Client: The target is the conjugal transfer protein TrbH from Hoeflea.

Target sequence: MTQSAVTAELSTEAASSIAADMVEQLAEHIGPGSTTIALRGNDIVFGPALETSLREKGYAVVTDQATTQAAVEPLAYSIDPFADGVLARISTLKVELTRMYTLGTTGTTGAVPASPLSVMQRRSADRS

Starting minibinder: HLSLKEKLIIFAFENYAKLMSYLDDFPEEDREKIKEFFEKLVKGAKEAPKSDDDKLKKIYSDTLDFIKEFKKKHGGDLDKYFKPLN

The two are predicted to dock like this:
Amino acid sequence: MTQSAVTAELSTEAASSIAADMVEQLAEHIGPGSTTIALRGNDIVFGPALETSLREKGYAVVTDQATTQAAVEPLAYSIDPFADGVLARISTLKVELTRMYTLGTTGTTGAVPASPLSVMQRRSADRS
Amino acid sequence: HLSLKEKLIIFAFENYAKLMSYLDDFPEEDREKIKEFFEKLVKGAKEAPKSDDDKLKKIYSDTLDFIKEFKKKHGGDLDKYFKPLN
Repeated sequence: MTQSAVTAELSTEAASSIAADMVEQLAEHIGPGSTTIALRGNDIVFGPALETSLREKGYAVVTDQATTQAAVEPLAYSIDPFADGVLARISTLKVELTRMYTLGTTGTTGAVPASPLSVMQRRSADRS
Repeated sequence: HLSLKEKLIIFAFENYAKLMSYLDDFPEEDREKIKEFFEKLVKGAKEAPKSDDDKLKKIYSDTLDFIKEFKKKHGGDLDKYFKPLN
């Protein structure tokens, strides 16, 4: 399981913008209707922003200690400085989404996508 | 459908992210040079005109050379994590 990490400083506006965009993209790969997300990580800015965006999109979200619930999809995130902005990544068991963002300088836009979305389908581990 | 420019940008940051997670055992100086290489590559790809196929192809070729030199220097099975654009 990939650990979540945020090594860039994010405003709440930037965190909300990135979270909203990533969740919109996630919904095209993992439908929200019957999926419970186990949100990994403890970043006090991006974690809540991502949780809010996930719930608004219709995902059930669990954020504390590991649960025994079936059909839980773990989700980890990372945001690192890269070029003139940040490289954001969301990892689940099924898909990994990656995108660059430019952080806003005006304060009215938190972050703006700065690359196409990378979608990597994750292969199921060998299951018997 | 992605343009060559868009493919190069994704190629660059995907390879950066994978190499960095694979390179935890490498000196920090090498990690910094890798980051600088891919940041410069993304900047060059973004600045290249859409009609300048030769510049975009050179950027792609330089990236493949960097990855090839990296694989030779450090060994391992890195080619399962990289796909060429063509």

All structures and outcomes here come from computation, not from experiment.

What happens with leucine in place of the binder's Phe13?

Consultant: The mutant is a better predicted binder and becomes the template. On the first helix, phenylalanine lies against the target's Leu87, Thr98, Met100, Ser115 and Ser118, whereas leucine rests on the target's Phe82. The gain comes despite the lost contacts, so a smaller hydrophobic side chain may simply seat more comfortably.

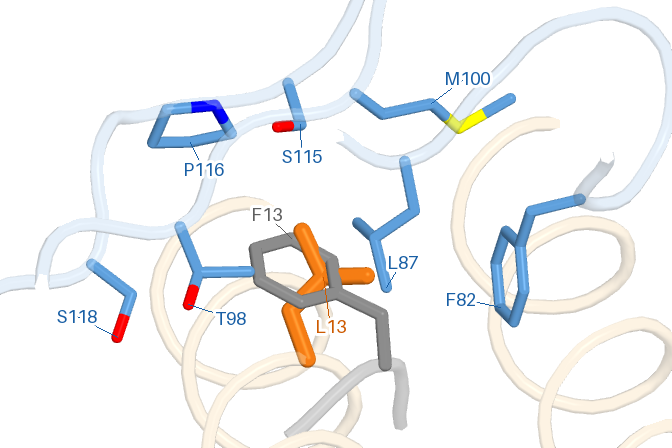
Leucine (orange) in place of Phe13 (gray), with target residues in blue, including Phe82, Leu87 and Met100. Only one of the repeated predictions is pictured each time, with dashes for its possible hydrogen bonds; a bond that most other predictions lack is treated as absent in the text.

Client: What about isoleucine in place of Leu13, leucine in place of Glu14 and glutamine in place of Glu39?

Consultant: That gives a poorer predicted binder. Isoleucine leaves the target's Phe82 for Leu87, Thr98 and Ser118, while Gln39 keeps the glutamate's contacts. Leu14 still touches the target's Met120 but cannot hydrogen-bond to Ser118. That lost bond is a plausible cost, though the substitutions are not separated here.

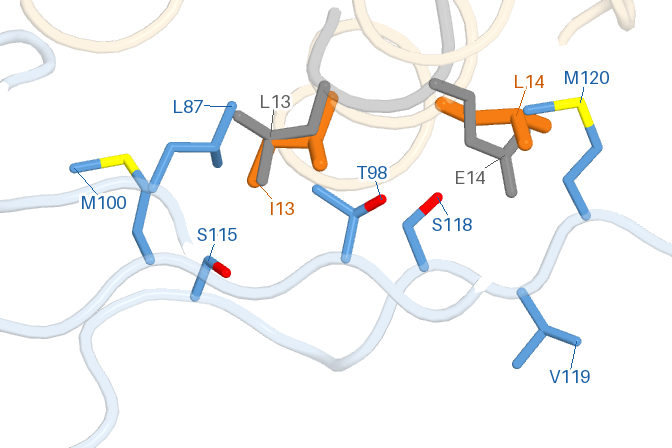
Isoleucine in place of Leu13 and leucine in place of Glu14, near the target's Leu87, Thr98, Ser118 and Met120.

Client: And threonine in place of Ser21, leucine in place of Phe38 and histidine in place of Glu39?

Consultant: Together they are predicted to be very damaging, and no reliable complex emerges. In the template, Ser21 hydrogen-bonds to the target's Arg89, Phe38 leans on its Phe82, and Glu39 bonds to the backbone of its Ala83. Any of these could be upset.

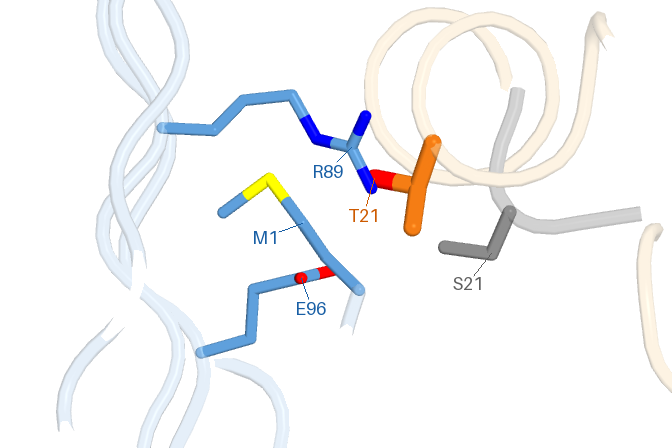
Threonine in place of Ser21, laid onto the template's pose, near the target's Arg89 and Glu96.

Client: Suppose there is only aspartate in place of Glu14?

Consultant: It is predicted to be tolerated, with no real gain, so glutamate stays. The shorter acid packs less against the target's Ser118 but still hydrogen-bonds to it and touches Met120. Keeping the bond seems to matter more than length.

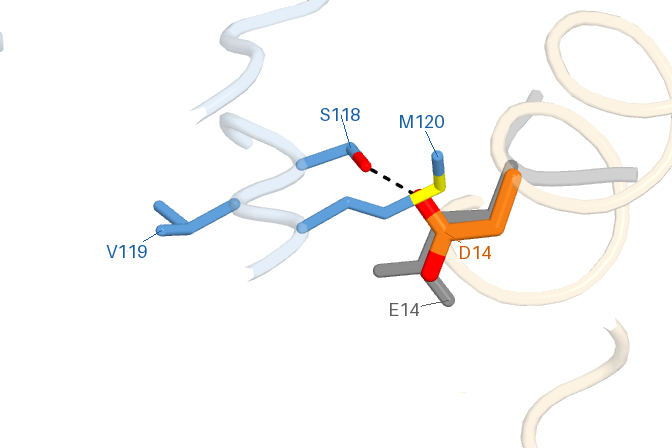
Aspartate in place of Glu14, beside the target's Ser118 and Met120.

Client: How about tyrosine in place of Leu13, lysine in place of Glu32 and lysine in place of Tyr60?

Consultant: This mutant is a poorer predicted binder. Tyr13 reaches the target's Phe82, Met100 and Ala114, and the binder shifts. New contacts form, including a salt bridge from its Lys46 to the target's Asp84, but its Glu6 and Ile9 leave the target's Pro116, and Glu14 loses its bond to Ser118. Positions 32 and 60 have no lasting contact before or after, making the bulky tyrosine the likelier cause.

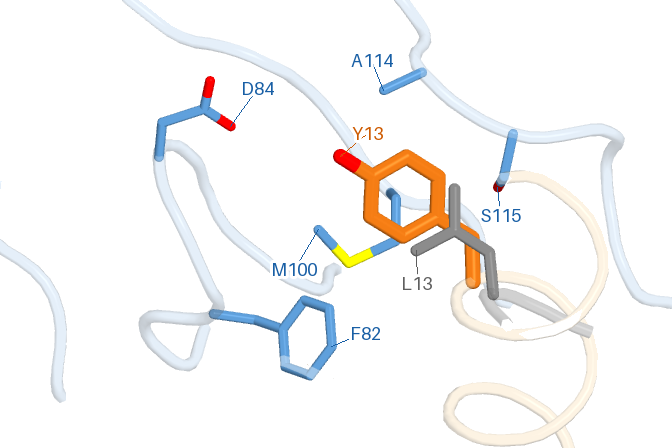
Tyrosine in place of Leu13, with the old binder laid onto the new pose, near the target's Phe82, Met100 and Ala114.

Client: What of proline in place of Ile9, serine in place of Ala17 and aspartate in place of Glu39?

Consultant: The predicted damage is severe, leaving no trustworthy pose. The template's Ile9 covers the target's Pro116, Ala17 meets Arg89, and Glu39 reaches the Ala83 backbone. Proline tends to break helices and is a natural suspect, but the more polar serine or shorter acid could contribute.

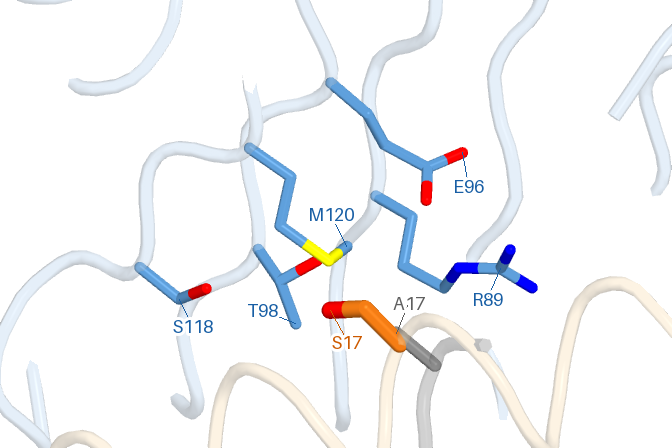
Serine in place of Ala17, laid onto the template's pose, near the target's Arg89, Thr98 and Met120.

Client: And valine in place of Ala17, by itself?

Consultant: This is predicted to be advantageous, and the template takes it on. Alanine touches the target's Arg89 and hydrogen-bonds to it through the backbone; valine keeps the packing without that bond. Its extra methyl groups probably fill space along the nonpolar stem of the arginine.

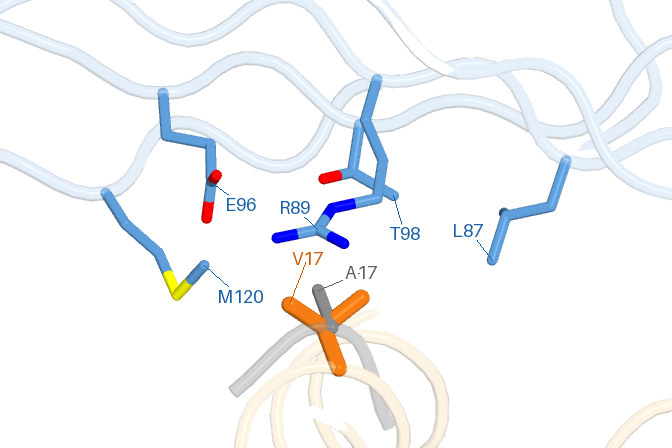
Valine in place of Ala17, among the target's Leu87, Arg89 and Met120.

Client: What does leucine in place of Phe38 do alone?

Consultant: It makes a much poorer predicted binder, with no dependable placement on the target. Phe38, on the second helix, meets the target's Phe82. Its ring may be needed for that aromatic contact or to support the binder's own helices. This could also account for the earlier loss in the mutant containing Leu38.

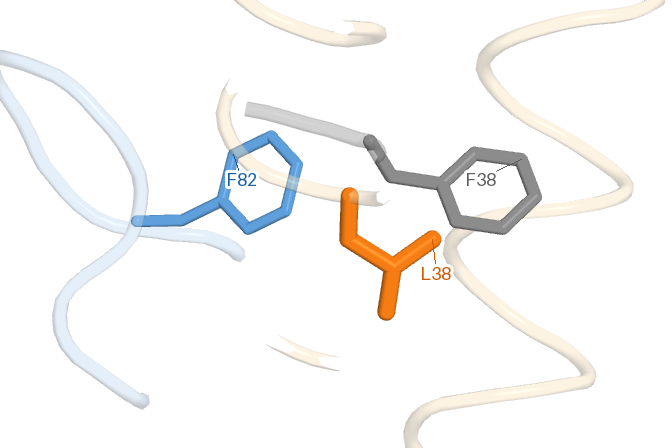
Leucine in place of Phe38, laid onto the template's pose, beside the target's Phe82.

Client: And glutamine in place of Glu39 alone?

Consultant: Predicted binding is about the same, and the template keeps glutamate. Both side chains lie against the target's Phe82 and Ala83 and hydrogen-bond to the Ala83 backbone, so the charge appears dispensable. The binder's Ser21 also picks up a bond to the target's Arg89, without evident benefit.

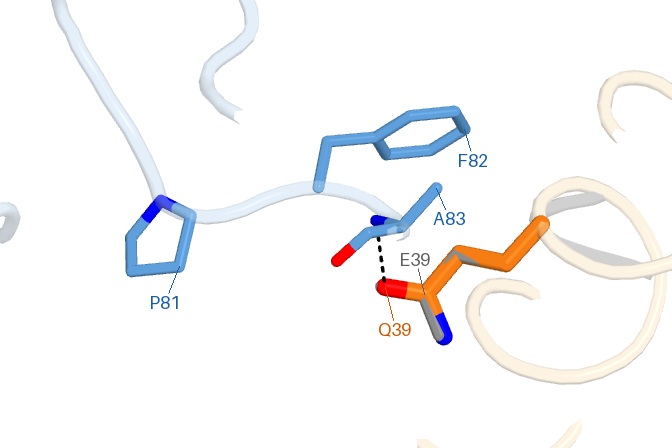
Glutamine in place of Glu39, beside the target's Pro81, Phe82 and Ala83.

Client: How does isoleucine in place of Tyr16 fare?

Consultant: It is predicted to be highly damaging, and the binder finds no convincing position. Tyr16 spans the target's Phe82 and Leu87. Isoleucine is hydrophobic too, but presumably lacks the reach and flat face to cover them.

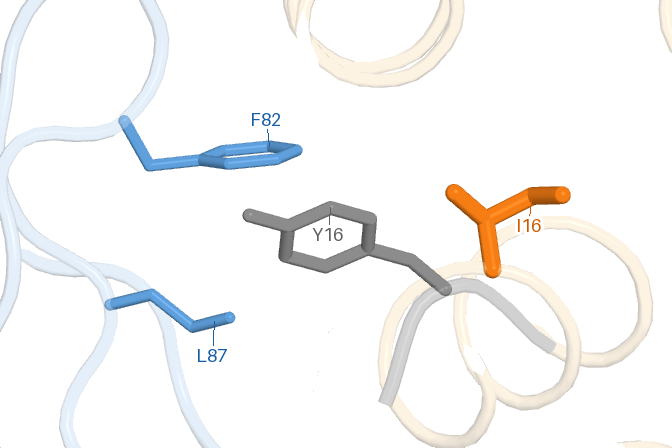
Isoleucine in place of Tyr16, laid onto the template's pose, near the target's Phe82 and Leu87.

Client: What about leucine in place of Glu14, with nothing else?

Consultant: The result is a far poorer predicted binder. Leucine retains the target's Met120 but gives up both packing and hydrogen bonding with Ser118. Since aspartate keeps that bond and is tolerated, a polar partner for the serine's hydroxyl looks important.

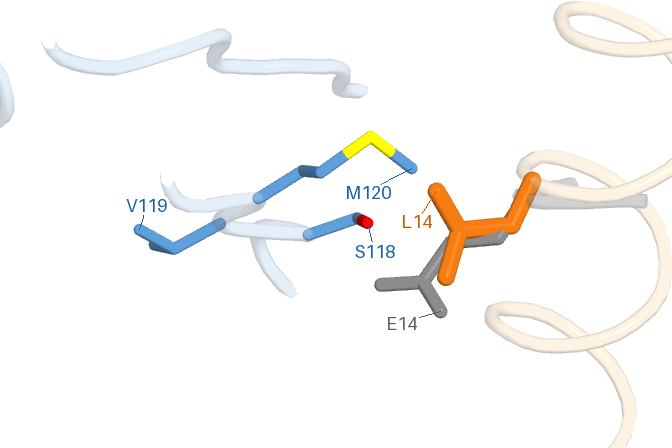
Leucine in place of Glu14, beside the target's Ser118 and Met120.

Client: And lysine in place of Glu6, alanine in place of Glu14 and alanine in place of Glu39?

Consultant: That combination is predicted to be strongly damaging. Lys6 still rests on the target's Pro116, but Ala14 only grazes Ser118, and Ala39 touches Phe82 and Ala83 without bonding to the backbone. The lost hydrogen bonds are the likely cost, and a new contact between the binder's Lys18 and the target's Met120 does not compensate.

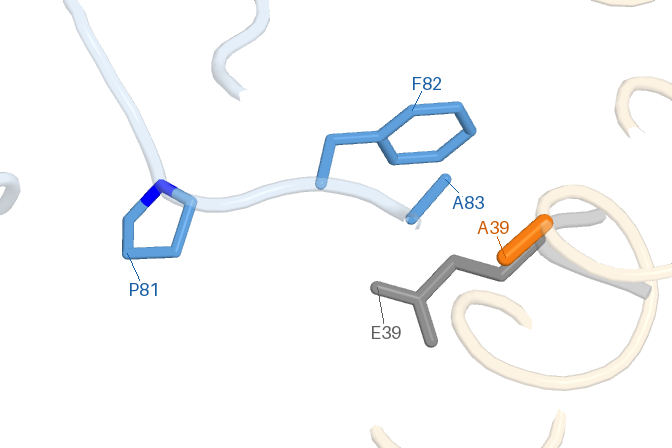
Alanine in place of Glu39, beside the target's Pro81, Phe82 and Ala83.

Client: What happens with asparagine in place of Tyr16?

Consultant: A much poorer predicted binder results, with no credible pose. A short polar amide is ill suited to covering the target's hydrophobic Phe82 and Leu87. Together with the isoleucine result, this suggests a need for the large ring.

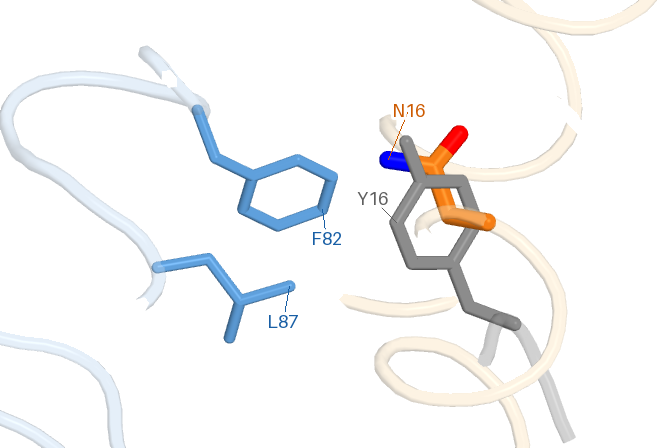
Asparagine in place of Tyr16, laid onto the template's pose, near the target's Phe82 and Leu87.

Client: How about alanine in place of Ile9, aspartate in place of Glu14 and isoleucine in place of Val17?

Consultant: Heavy damage is predicted. Ala9 no longer reaches the target's Pro116, and Ile17 moves from Arg89 to Leu87, Thr98 and Ser118. Asp14 now scarcely meets Ser118 and makes no hydrogen bond, so its earlier tolerance may depend on its neighbors. No single substitution can be blamed.

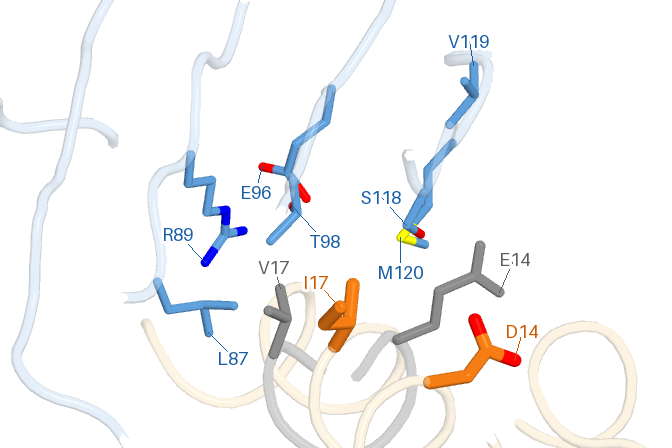
Isoleucine in place of Val17 and aspartate in place of Glu14, near the target's Leu87, Arg89, Thr98 and Ser118.

Client: And serine in place of Ile10, lysine in place of Val17 and arginine in place of Lys35?

Consultant: This is a far poorer predicted binder, and its placement is unresolved. The template's Ile10 covers the target's Pro116 and Ser118, Val17 meets Arg89, and Lys35 bonds to the Pro81 backbone. Serine removes hydrophobic surface, and Lys17 would put a positive charge near the arginine; either might be responsible, as might Arg35.

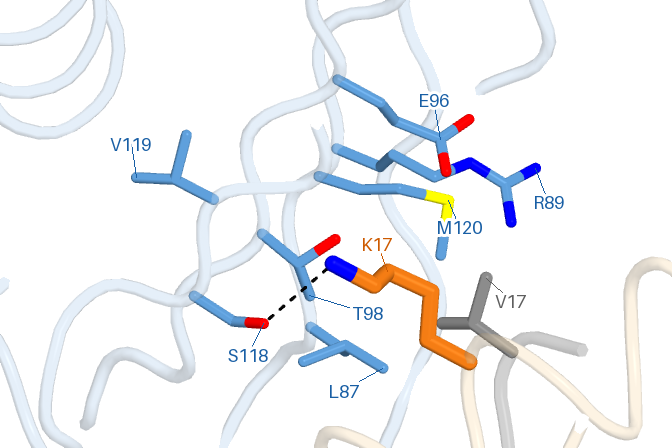
Lysine in place of Val17, among the target's Arg89, Glu96 and Met120.

Client: What does tyrosine in place of Leu13 do on its own?

Consultant: It is predicted to be very damaging. Leucine by now nestles among the target's Phe82, Leu87 and Met100; tyrosine trades Leu87 for Ala114, and the binder shifts again. Its Val17 gains the target's Thr98, but Glu6 and Ile9 come off Pro116, and Glu14 loses its bond to Ser118. The ring seems too large to fit without displacing the first helix.

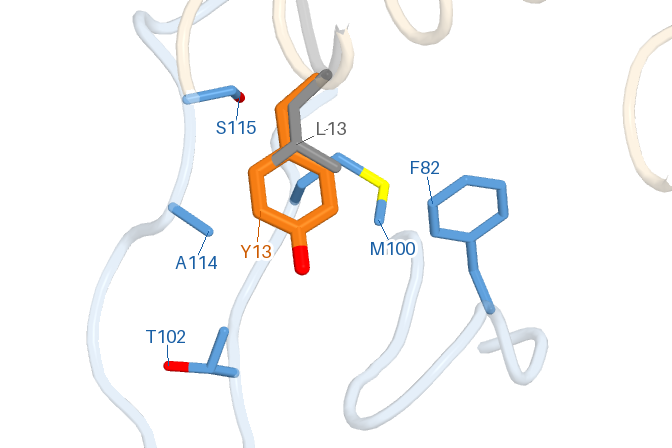
Tyrosine in place of Leu13, with the old binder laid onto the new pose, near the target's Phe82, Met100 and Ala114.

Client: And leucine in place of Ala12?

Consultant: The mutant is a better predicted binder and is the new template. Neither side chain makes lasting contact with the target, so the interface does not explain the gain. Leucine might improve packing within the binder.

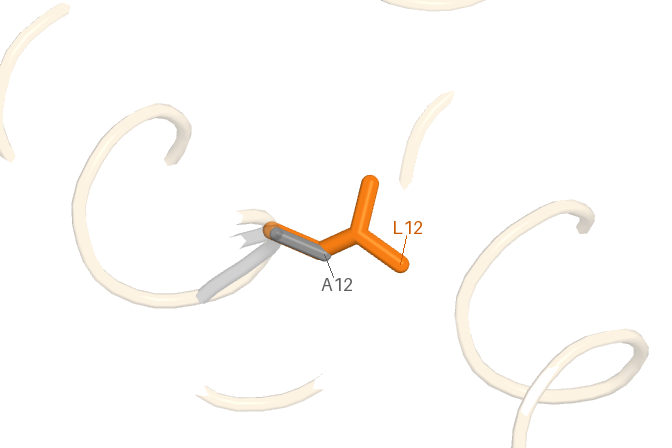
Leucine in place of Ala12, with no target residue close enough to be drawn.

Client: What about tyrosine in place of Leu13, aspartate in place of Lys35 and tryptophan in place of Phe38?

Consultant: These are predicted to be severely damaging, with no well-defined complex. Tyr13 is already unfavorable alone. Aspartate cannot donate the hydrogen bond that Lys35 gives the target's Pro81 backbone, and tryptophan adds bulk at position 38, which only brushes the target's Phe82 in this template. Their shares cannot be separated.

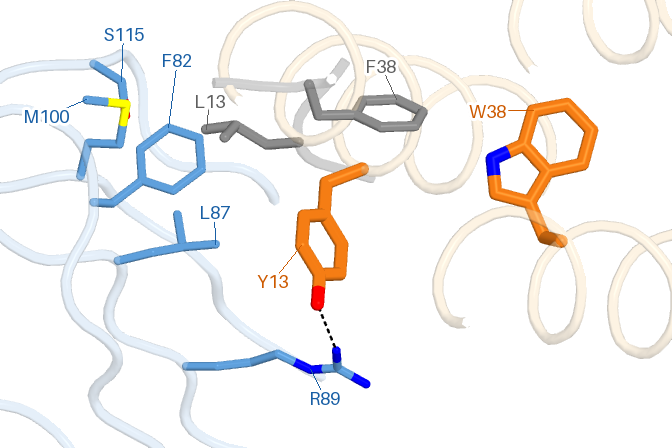
Tyrosine in place of Leu13 and tryptophan in place of Phe38, near the target's Phe82, Leu87 and Met100.

Client: And leucine in place of Glu6, threonine in place of Ile34 and lysine in place of Tyr60?

Consultant: The set is predicted to be advantageous, and all three enter the template. Leu6 rests on the target's Pro116 as glutamate does, and a nonpolar side chain may suit that ring better. Positions 34 and 60 stay clear of the target but could act through the binder's fold, so leucine cannot take sole credit.

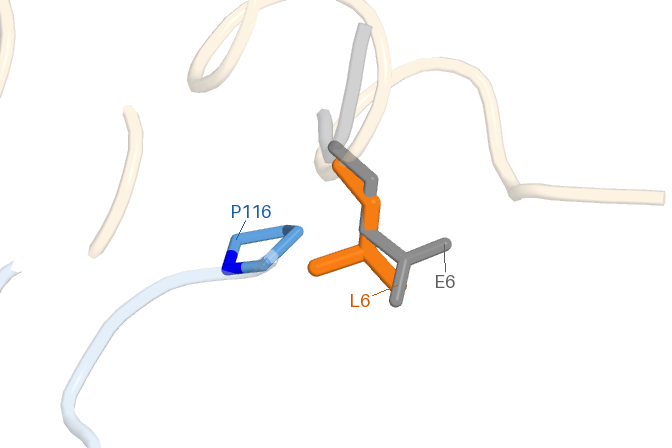
Leucine in place of Glu6, beside the target's Pro116.

Client: Which design is best overall?

Consultant: That last mutant, a far better predicted binder than the start, with a confidently modelled interface. It carries the substitutions Leu6, Leu12, Leu13, Val17, Thr34 and Lys60.

Its sequence is: HLSLKLKLIIFLLENYVKLMSYLDDFPEEDREKTKEFFEKLVKGAKEAPKSDDDKLKKIKSDTLDFIKEFKKKHGGDLDKYFKPLN

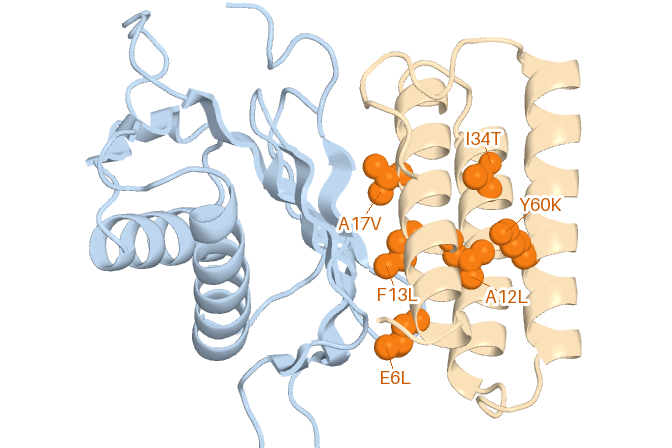
The final complex, with the target pale blue, the binder pale orange and side chains that differ from the start as orange spheres.

Client: So what does this target want from a binder?

Consultant: The predictions favor hydrophobic cover for the target's Phe82, Leu87 and Met100: leucine at binder position 13, tyrosine at 16 and valine at 42, with phenylalanine retained at 38. The binder's Leu6, Ile9 and Ile10 cover the target's Pro116, and a compact valine at 17 suits Arg89 and Met120.

Around that, they favor hydrogen bonds: an acid at 14 for the target's Ser118, and glutamate or glutamine at 39 for the Ala83 backbone. The final model also has the binder's Lys35 and Lys46 bonding to the backbone of the target's Pro81 and Ala114. In the binder's end loop, Asp79, Tyr81 and Lys83 make backbone hydrogen bonds with the target's Arg123 or Gln121, while the binder's own Phe82 lies against Glu96, Met120 and Arg122. No mutant tests that loop.

The predictions disfavor tyrosine at 13, isoleucine or asparagine at 16, and leucine at 14 or 38. Proline or alanine at 9, serine at 10 and lysine at 17 are suspect too, though they appear only alongside other substitutions.